Interviewer: The target is a DUF4286 family protein from unclassified Flavobacteriales, possibly a single domain: MIIYNVTVTLNENIHSRWVEWIRHEHIPEVLSTRLFKKAVLSRIISDKELTYAIAYYAENSSKLESYKKNYSNQLRQKSFEKFGDSALSFRTELEFIDEFVI

The starting antibody Fv, numbered sequentially along each chain, is: VH: QVQLQQSAAELARPGASVKMSCKASGYTNNLFLIHWVKQRPGQGLEWIGYIHLSFGATEYNQNFKDKTTLTADKSSSTAYMQLNSLTSEDSAVYYCARIDDSVDLAYWGQGTLVTVSA VL: DIVLTQSPASLAVSLGQRATISCRASESVDSNFESYLNWFQQTPGQPPKLLIYGASKLASGVPARFSGSGSGTDFSLNIHPMEEDDTAMYFCQQDYDFPFTFGGGTKLEIK

Designer: Every structure and binding outcome here is computed, not measured.

Interviewer: With F to K at heavy position 55, would the complex be more or less stable?

Designer: Much less stable, by prediction. Heavy F55, in CDR-H2, rests against target E29, Y71, Q74 and L75. Lysine yields no reliable pose, perhaps because this patch needs nonpolar cover.

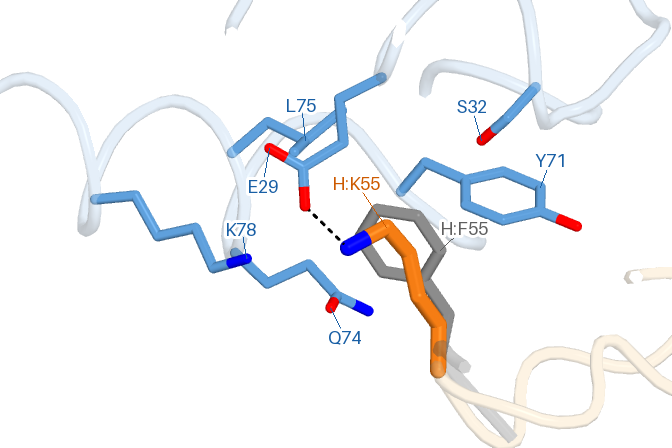
Heavy F to K at 55 near target E29, Y71, Q74 and L75, with the old side chain gray, the new orange and the target blue. Here and below, any dashes link polar atoms that lie close in one sampled model; the description keeps to bonds found in a majority of the models.

Interviewer: Does F to R at heavy position 55 strengthen binding?

Designer: No, predicted binding weakens sharply, again without a dependable pose. Nearby target E29 apparently cannot make a positive charge worthwhile.

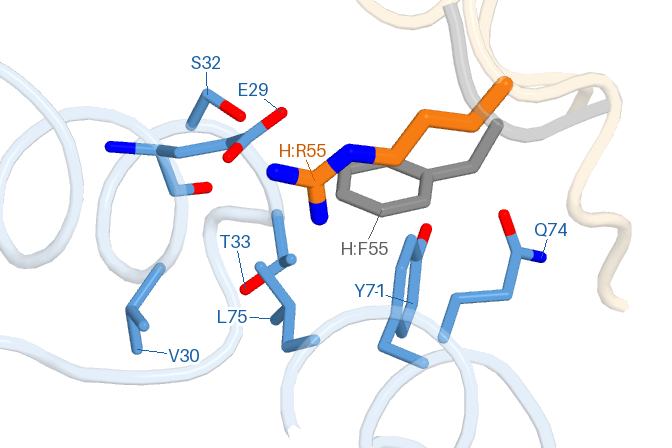
Heavy F to R at 55, overlaid on the parent pose near target E29, Y71 and L75.

Interviewer: Does affinity rise or fall with A to I at heavy 57, E to L at heavy 59 and N to Q at light 32?

Designer: Predicted affinity falls. Heavy I57 still meets target N70 and Y71, and light Q32 still meets target F96. But leucine cannot replace heavy E59's hydrogen bond to target S66, and heavy Y50 loses its bond to target Y71. Both losses may matter.

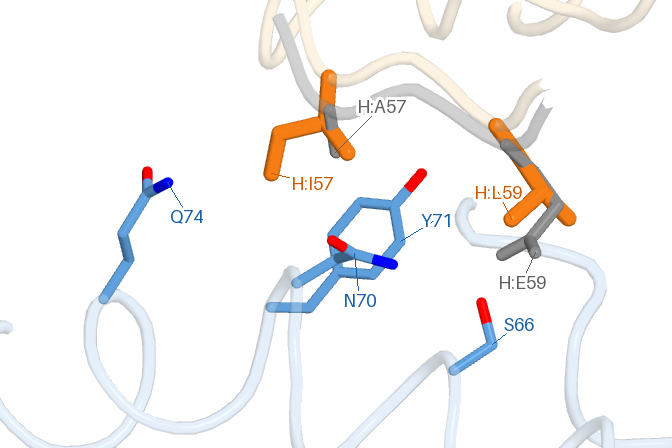
Heavy A to I at 57 and E to L at 59, with target S66, N70 and Y71.

Interviewer: How stable is the complex with A to L at heavy 57, I to E at heavy 99 and N to E at light 32?

Designer: Less stable in the model. Heavy L57 loses contact with target N70, heavy E99 touches target R34 without forming a salt bridge, and light E32 brings negative charge near target E59. Heavy D101's backbone bond to target R34 also goes. No single mutation can be blamed.

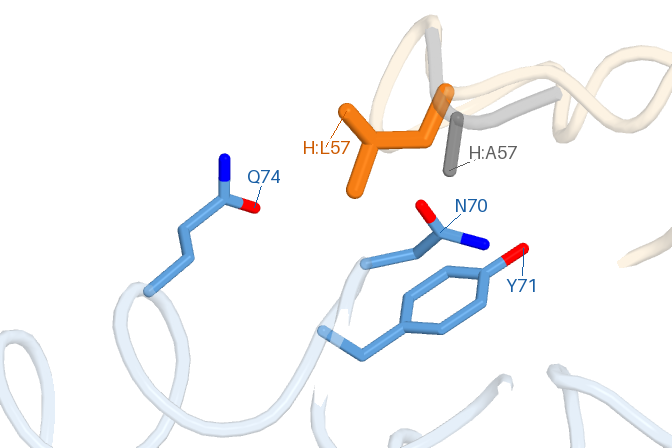
Heavy A to L at 57, with target N70, Y71 and Q74.

Interviewer: Does D to Y at light position 97 give stronger binding?

Designer: Yes, predicted binding strengthens, and this becomes the parent sequence. The CDR-L3 aspartate's hydrogen bond to target S62 gives way to a ring lying against target N60 and S62. Light Y96 loses a backbone bond to target K63, but light F98 gains one to target S62 and contacts S66. Broader packing probably explains the gain.

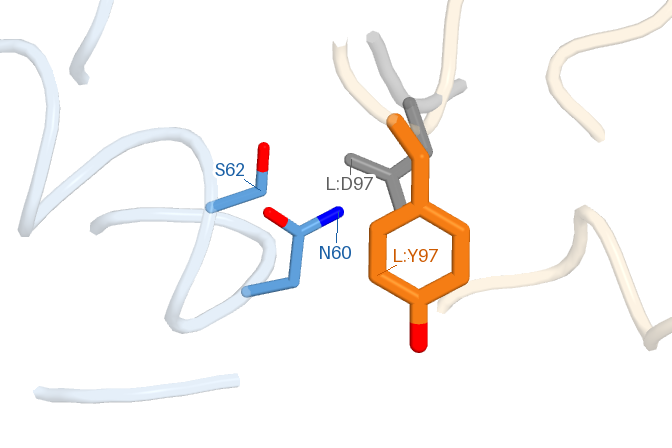
Light D to Y at 97, with target N60 and S62.

Interviewer: What happens to affinity with L to I at heavy 33, N to S at light 32 and F to R at light 98?

Designer: Predicted affinity drops steeply, and no credible pose emerges. In the parent, heavy L33 touches target R34, light N32 touches target F96, and light F98 sits against target L35, K63 and S66. Arginine beside a leucine and a lysine seems unfavorable, though it isn't tested alone.

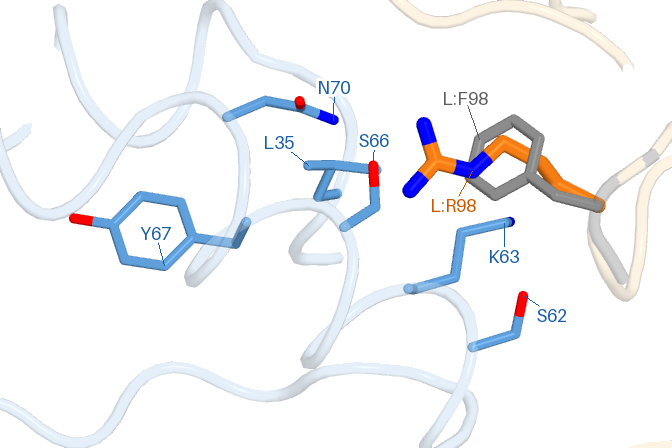
Light F to R at 98, overlaid on the parent pose near target L35, K63 and S66.

Interviewer: Would F to L at heavy position 55 make the complex more or less stable?

Designer: More stable, by prediction, so the mutation is kept. Leucine retains all four of the ring's partners and adds a backbone hydrogen bond to target Q74. Heavy E59 gains a salt bridge to target K69, while heavy H52 loses its bond to the backbone of target S32. The patch seems to want hydrophobic bulk without needing an aromatic ring.

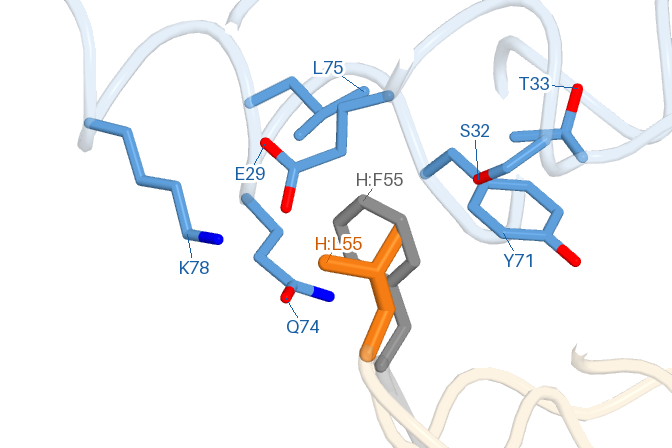
Heavy F to L at 55, with target E29, Y71, Q74 and L75.

Interviewer: Does S to E at heavy position 102 strengthen binding?

Designer: No, predicted binding roughly matches the parent, which stays. Both side chains only graze target R34, so the added charge seems to go unused.

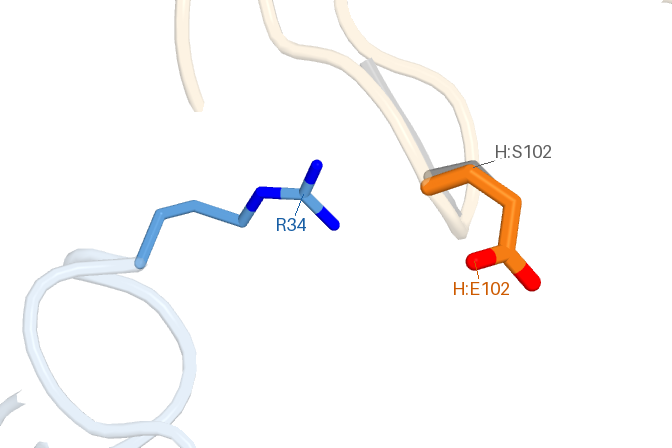
Heavy S to E at 102, with target R34.

Interviewer: Is affinity gained or lost with Y to N at heavy 50, D to Y at light 95 and Y to P at light 96?

Designer: Lost, the model says. Both light positions keep their backbone bonds, but proline gives up the packing against target N60, and heavy N50 no longer bonds to target Y71. Light E34's salt bridge to target K37 also disappears. New light-chain bonds to target M1 and E59 apparently don't compensate.

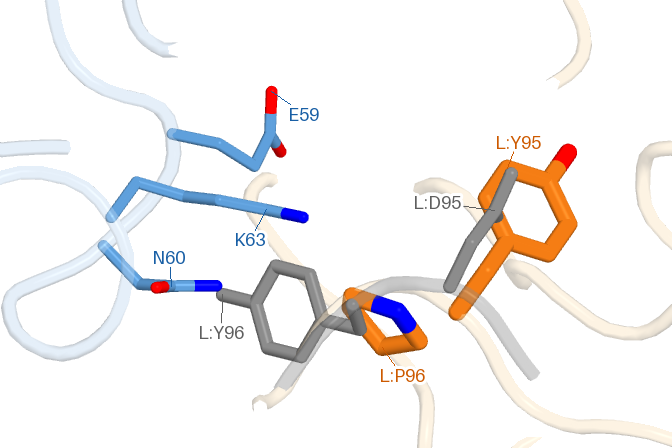
Light Y to P at 96 and D to Y at 95, with target E59, N60 and K63.

Interviewer: How is stability affected by L to A at heavy 55, Y to I at light 36 and Y to V at light 97?

Designer: Predicted stability falls greatly, with no trustworthy pose. All three shrink contacting side chains, and isoleucine cannot make light Y36's hydrogen bond to target E59. Their separate costs are unknown.

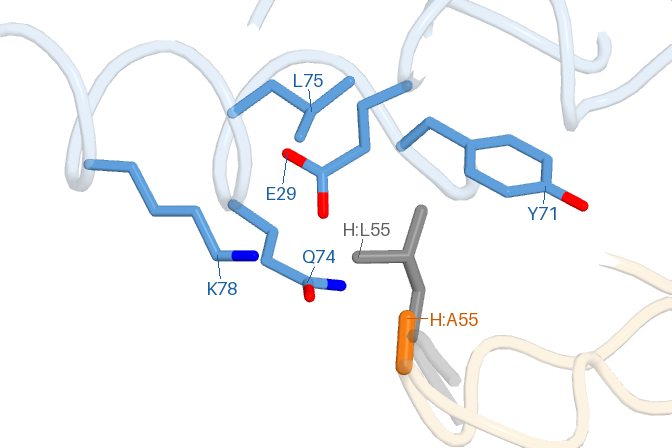
Heavy L to A at 55, overlaid on the parent pose near target Y71, Q74 and L75.

Interviewer: Does D to P at heavy position 101 tighten binding?

Designer: No, predicted binding is about level, so the parent stands. The backbone bonds from heavy D101 and D100 to target R34 vanish, but heavy D100 forms a salt bridge with it instead. CDR-H3 seems able to hold this arginine in several ways.

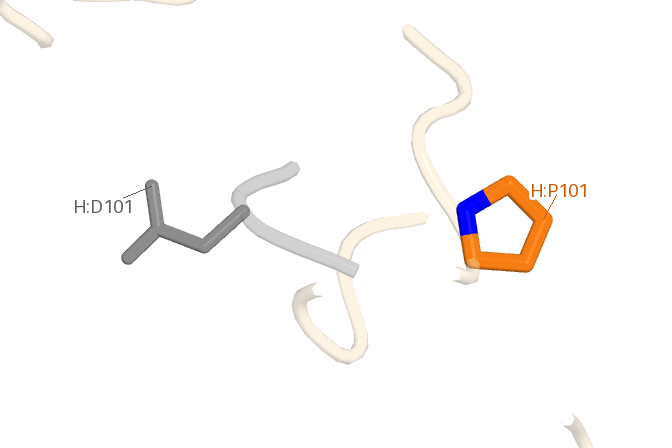
Heavy D to P at 101, with the parent overlaid on the new pose and no target residue close enough to draw.

Interviewer: Does affinity rise or fall with A to L at heavy 57, N to I at light 32 and F to Y at light 33?

Designer: Predicted affinity falls a long way. Heavy L57 trades target N70 for Q74, and light I32 stays on target F96. Light Y33 leaves that phenylalanine but hydrogen-bonds to target E99. These modest shifts don't explain so large a drop.

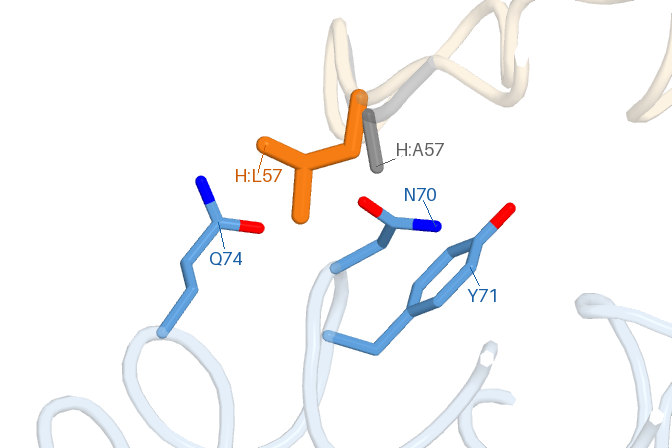
Heavy A to L at 57, with target N70, Y71 and Q74.

Interviewer: Would Y to W at heavy 50, N to H at light 32 and Y to F at light 96 stabilize the complex?

Designer: No, the modelled complex is far less stable. The light positions keep their partners, but heavy W50 merely leans on target Y71, where tyrosine makes a hydrogen bond. Heavy E59 also loses its salt bridge to target K69. Those polar losses may contribute.

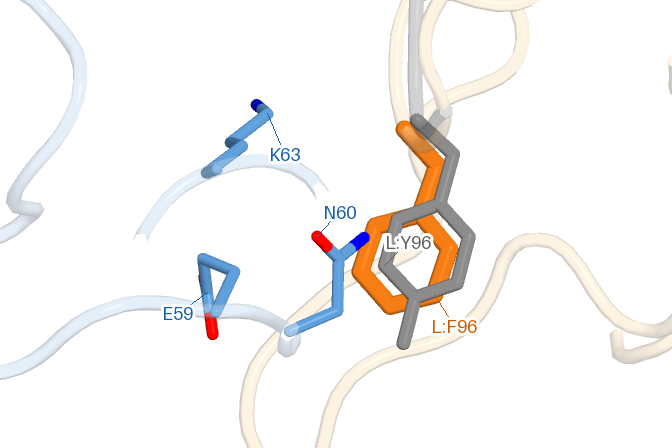
Light Y to F at 96, with target E59, N60 and K63.

Interviewer: Is binding stronger with I to D at heavy 99, S to E at heavy 102 and S to V at light 31?

Designer: Yes, predicted binding is stronger, and all three enter the parent sequence. Heavy D99 keeps the contact with target R34 and adds a salt bridge. Light V31 exchanges a hydrogen bond to target E59 for packing against target M1 and E59. Heavy E102 has no lasting contact and makes little difference alone, so the other two are likelier contributors, though neither is isolated.

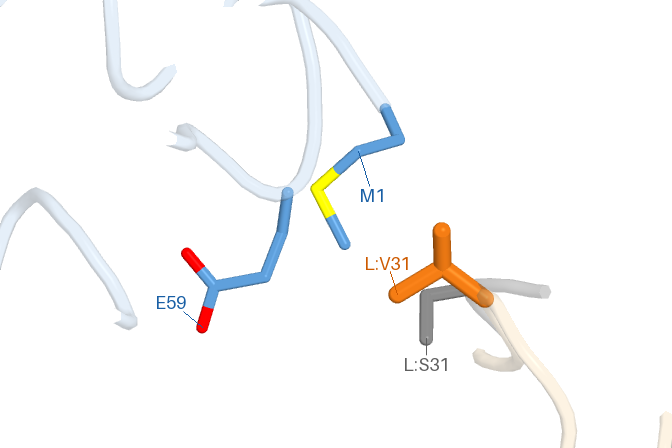
Light S to V at 31, with target M1 and E59.

Interviewer: Does F to N at heavy position 32 gain or lose affinity?

Designer: Neither; predicted affinity is roughly conserved, and the parent is retained. Asparagine keeps contact with target S32 but not R34, suggesting this CDR-H1 ring is dispensable.

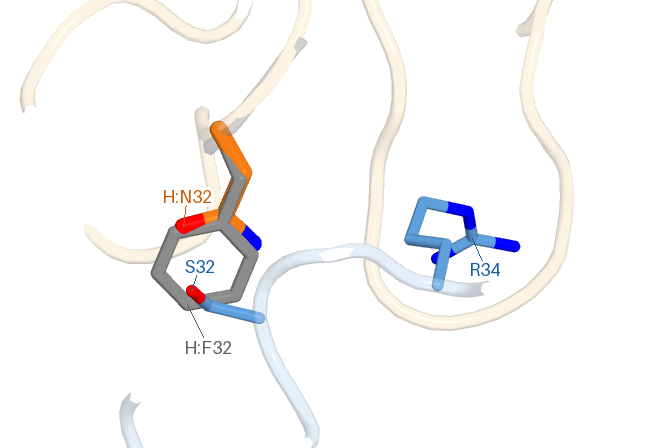
Heavy F to N at 32, with target S32 and R34.

Interviewer: With F to H at light position 98, is the complex more or less stable?

Designer: Much less stable, by prediction. Phenylalanine fits against target L35, K63 and S66, with a backbone bond to S62. Histidine only brushes target L35, S62 and S66. A smaller, more polar ring apparently cannot fill this site.

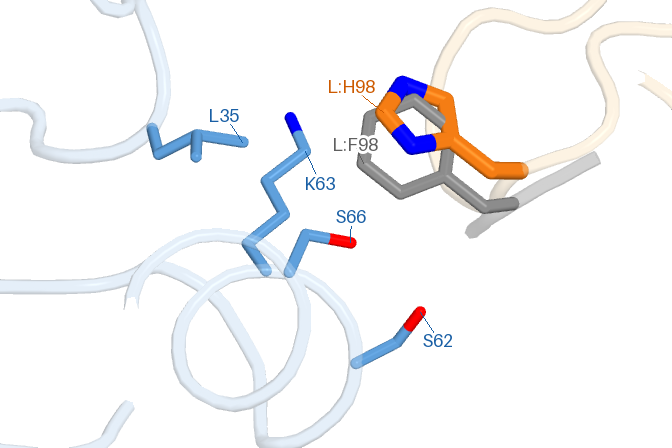
Light F to H at 98, with target L35, S62, K63 and S66.

Interviewer: Does A to L at heavy position 57, by itself, strengthen binding?

Designer: No, predicted binding weakens drastically, and no reliable pose remains. Alanine lies against target N70 and Y71, probably with little room to spare. That fits the earlier losses in variants enlarging this position.

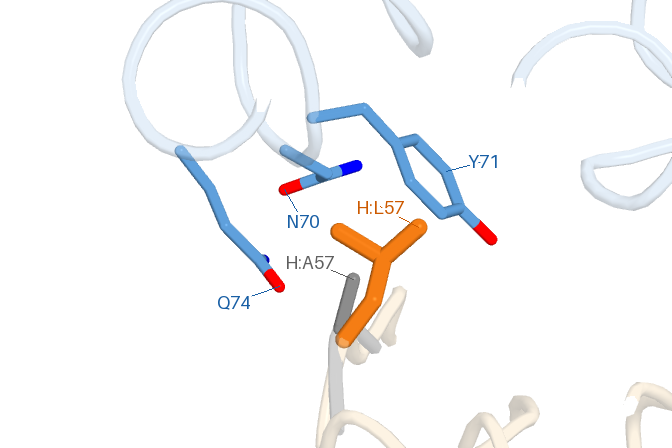
Heavy A to L at 57, overlaid on the parent pose near target N70, Y71 and Q74.

Interviewer: What happens to affinity with H to M at 52, A to V at 57 and E to D at 59, all heavy?

Designer: Predicted affinity plunges, without a convincing pose. In this parent, heavy H52 hydrogen-bonds to target S32, and heavy E59 to target S66 and N70. Methionine lacks histidine's bonding groups, aspartate has less reach, and valine may crowd position 57. Any of these could contribute.

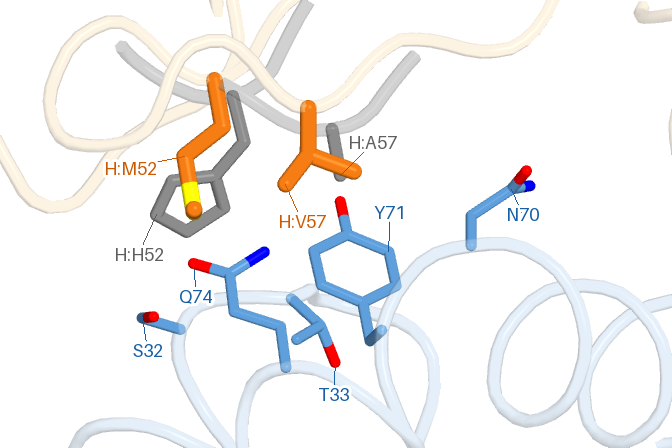
Heavy H to M at 52 and A to V at 57, overlaid on the parent pose near target S32, N70 and Y71.

Interviewer: Which design is best overall?

Designer: The one carrying heavy L55, D99 and E102 with light V31 and Y97. It has a confidently modelled interface and is predicted to bind far better than the start: VH: QVQLQQSAAELARPGASVKMSCKASGYTNNLFLIHWVKQRPGQGLEWIGYIHLSLGATEYNQNFKDKTTLTADKSSSTAYMQLNSLTSEDSAVYYCARDDDEVDLAYWGQGTLVTVSA VL: DIVLTQSPASLAVSLGQRATISCRASESVDVNFESYLNWFQQTPGQPPKLLIYGASKLASGVPARFSGSGSGTDFSLNIHPMEEDDTAMYFCQQDYYFPFTFGGGTKLEIK

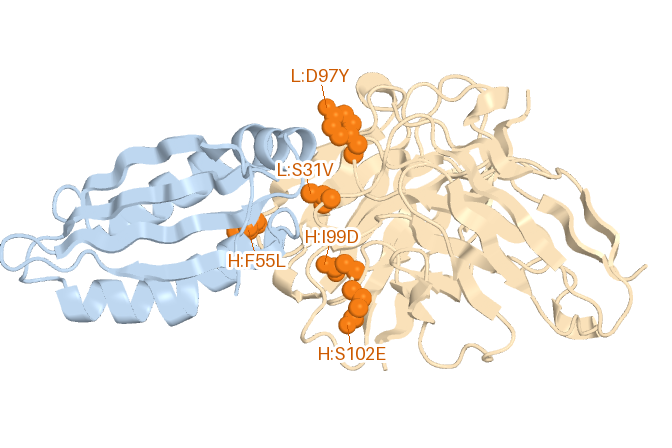
The final complex, with the target pale blue, the binder pale orange and side chains that differ from the start as orange spheres.

Interviewer: What does this target want from a binder?

Designer: The predictions favor leucine at heavy 55 over target Y71 and L75, a small residue at heavy 57, phenylalanine at light 98 against target L35, and tyrosine at light 97 across target N60 and S62.

With less certainty, since the evidence comes from combined mutations, they favor aspartate at heavy 99 for target R34, valine at light 31, and keeping the hydrogen bonds of heavy Y50, H52 and E59 and light Y36. Heavy 32, 101 and 102 each tolerate the substitution tried. The changes to avoid are positive charge at heavy 55, extra bulk at heavy 57 and polar replacements at light 98.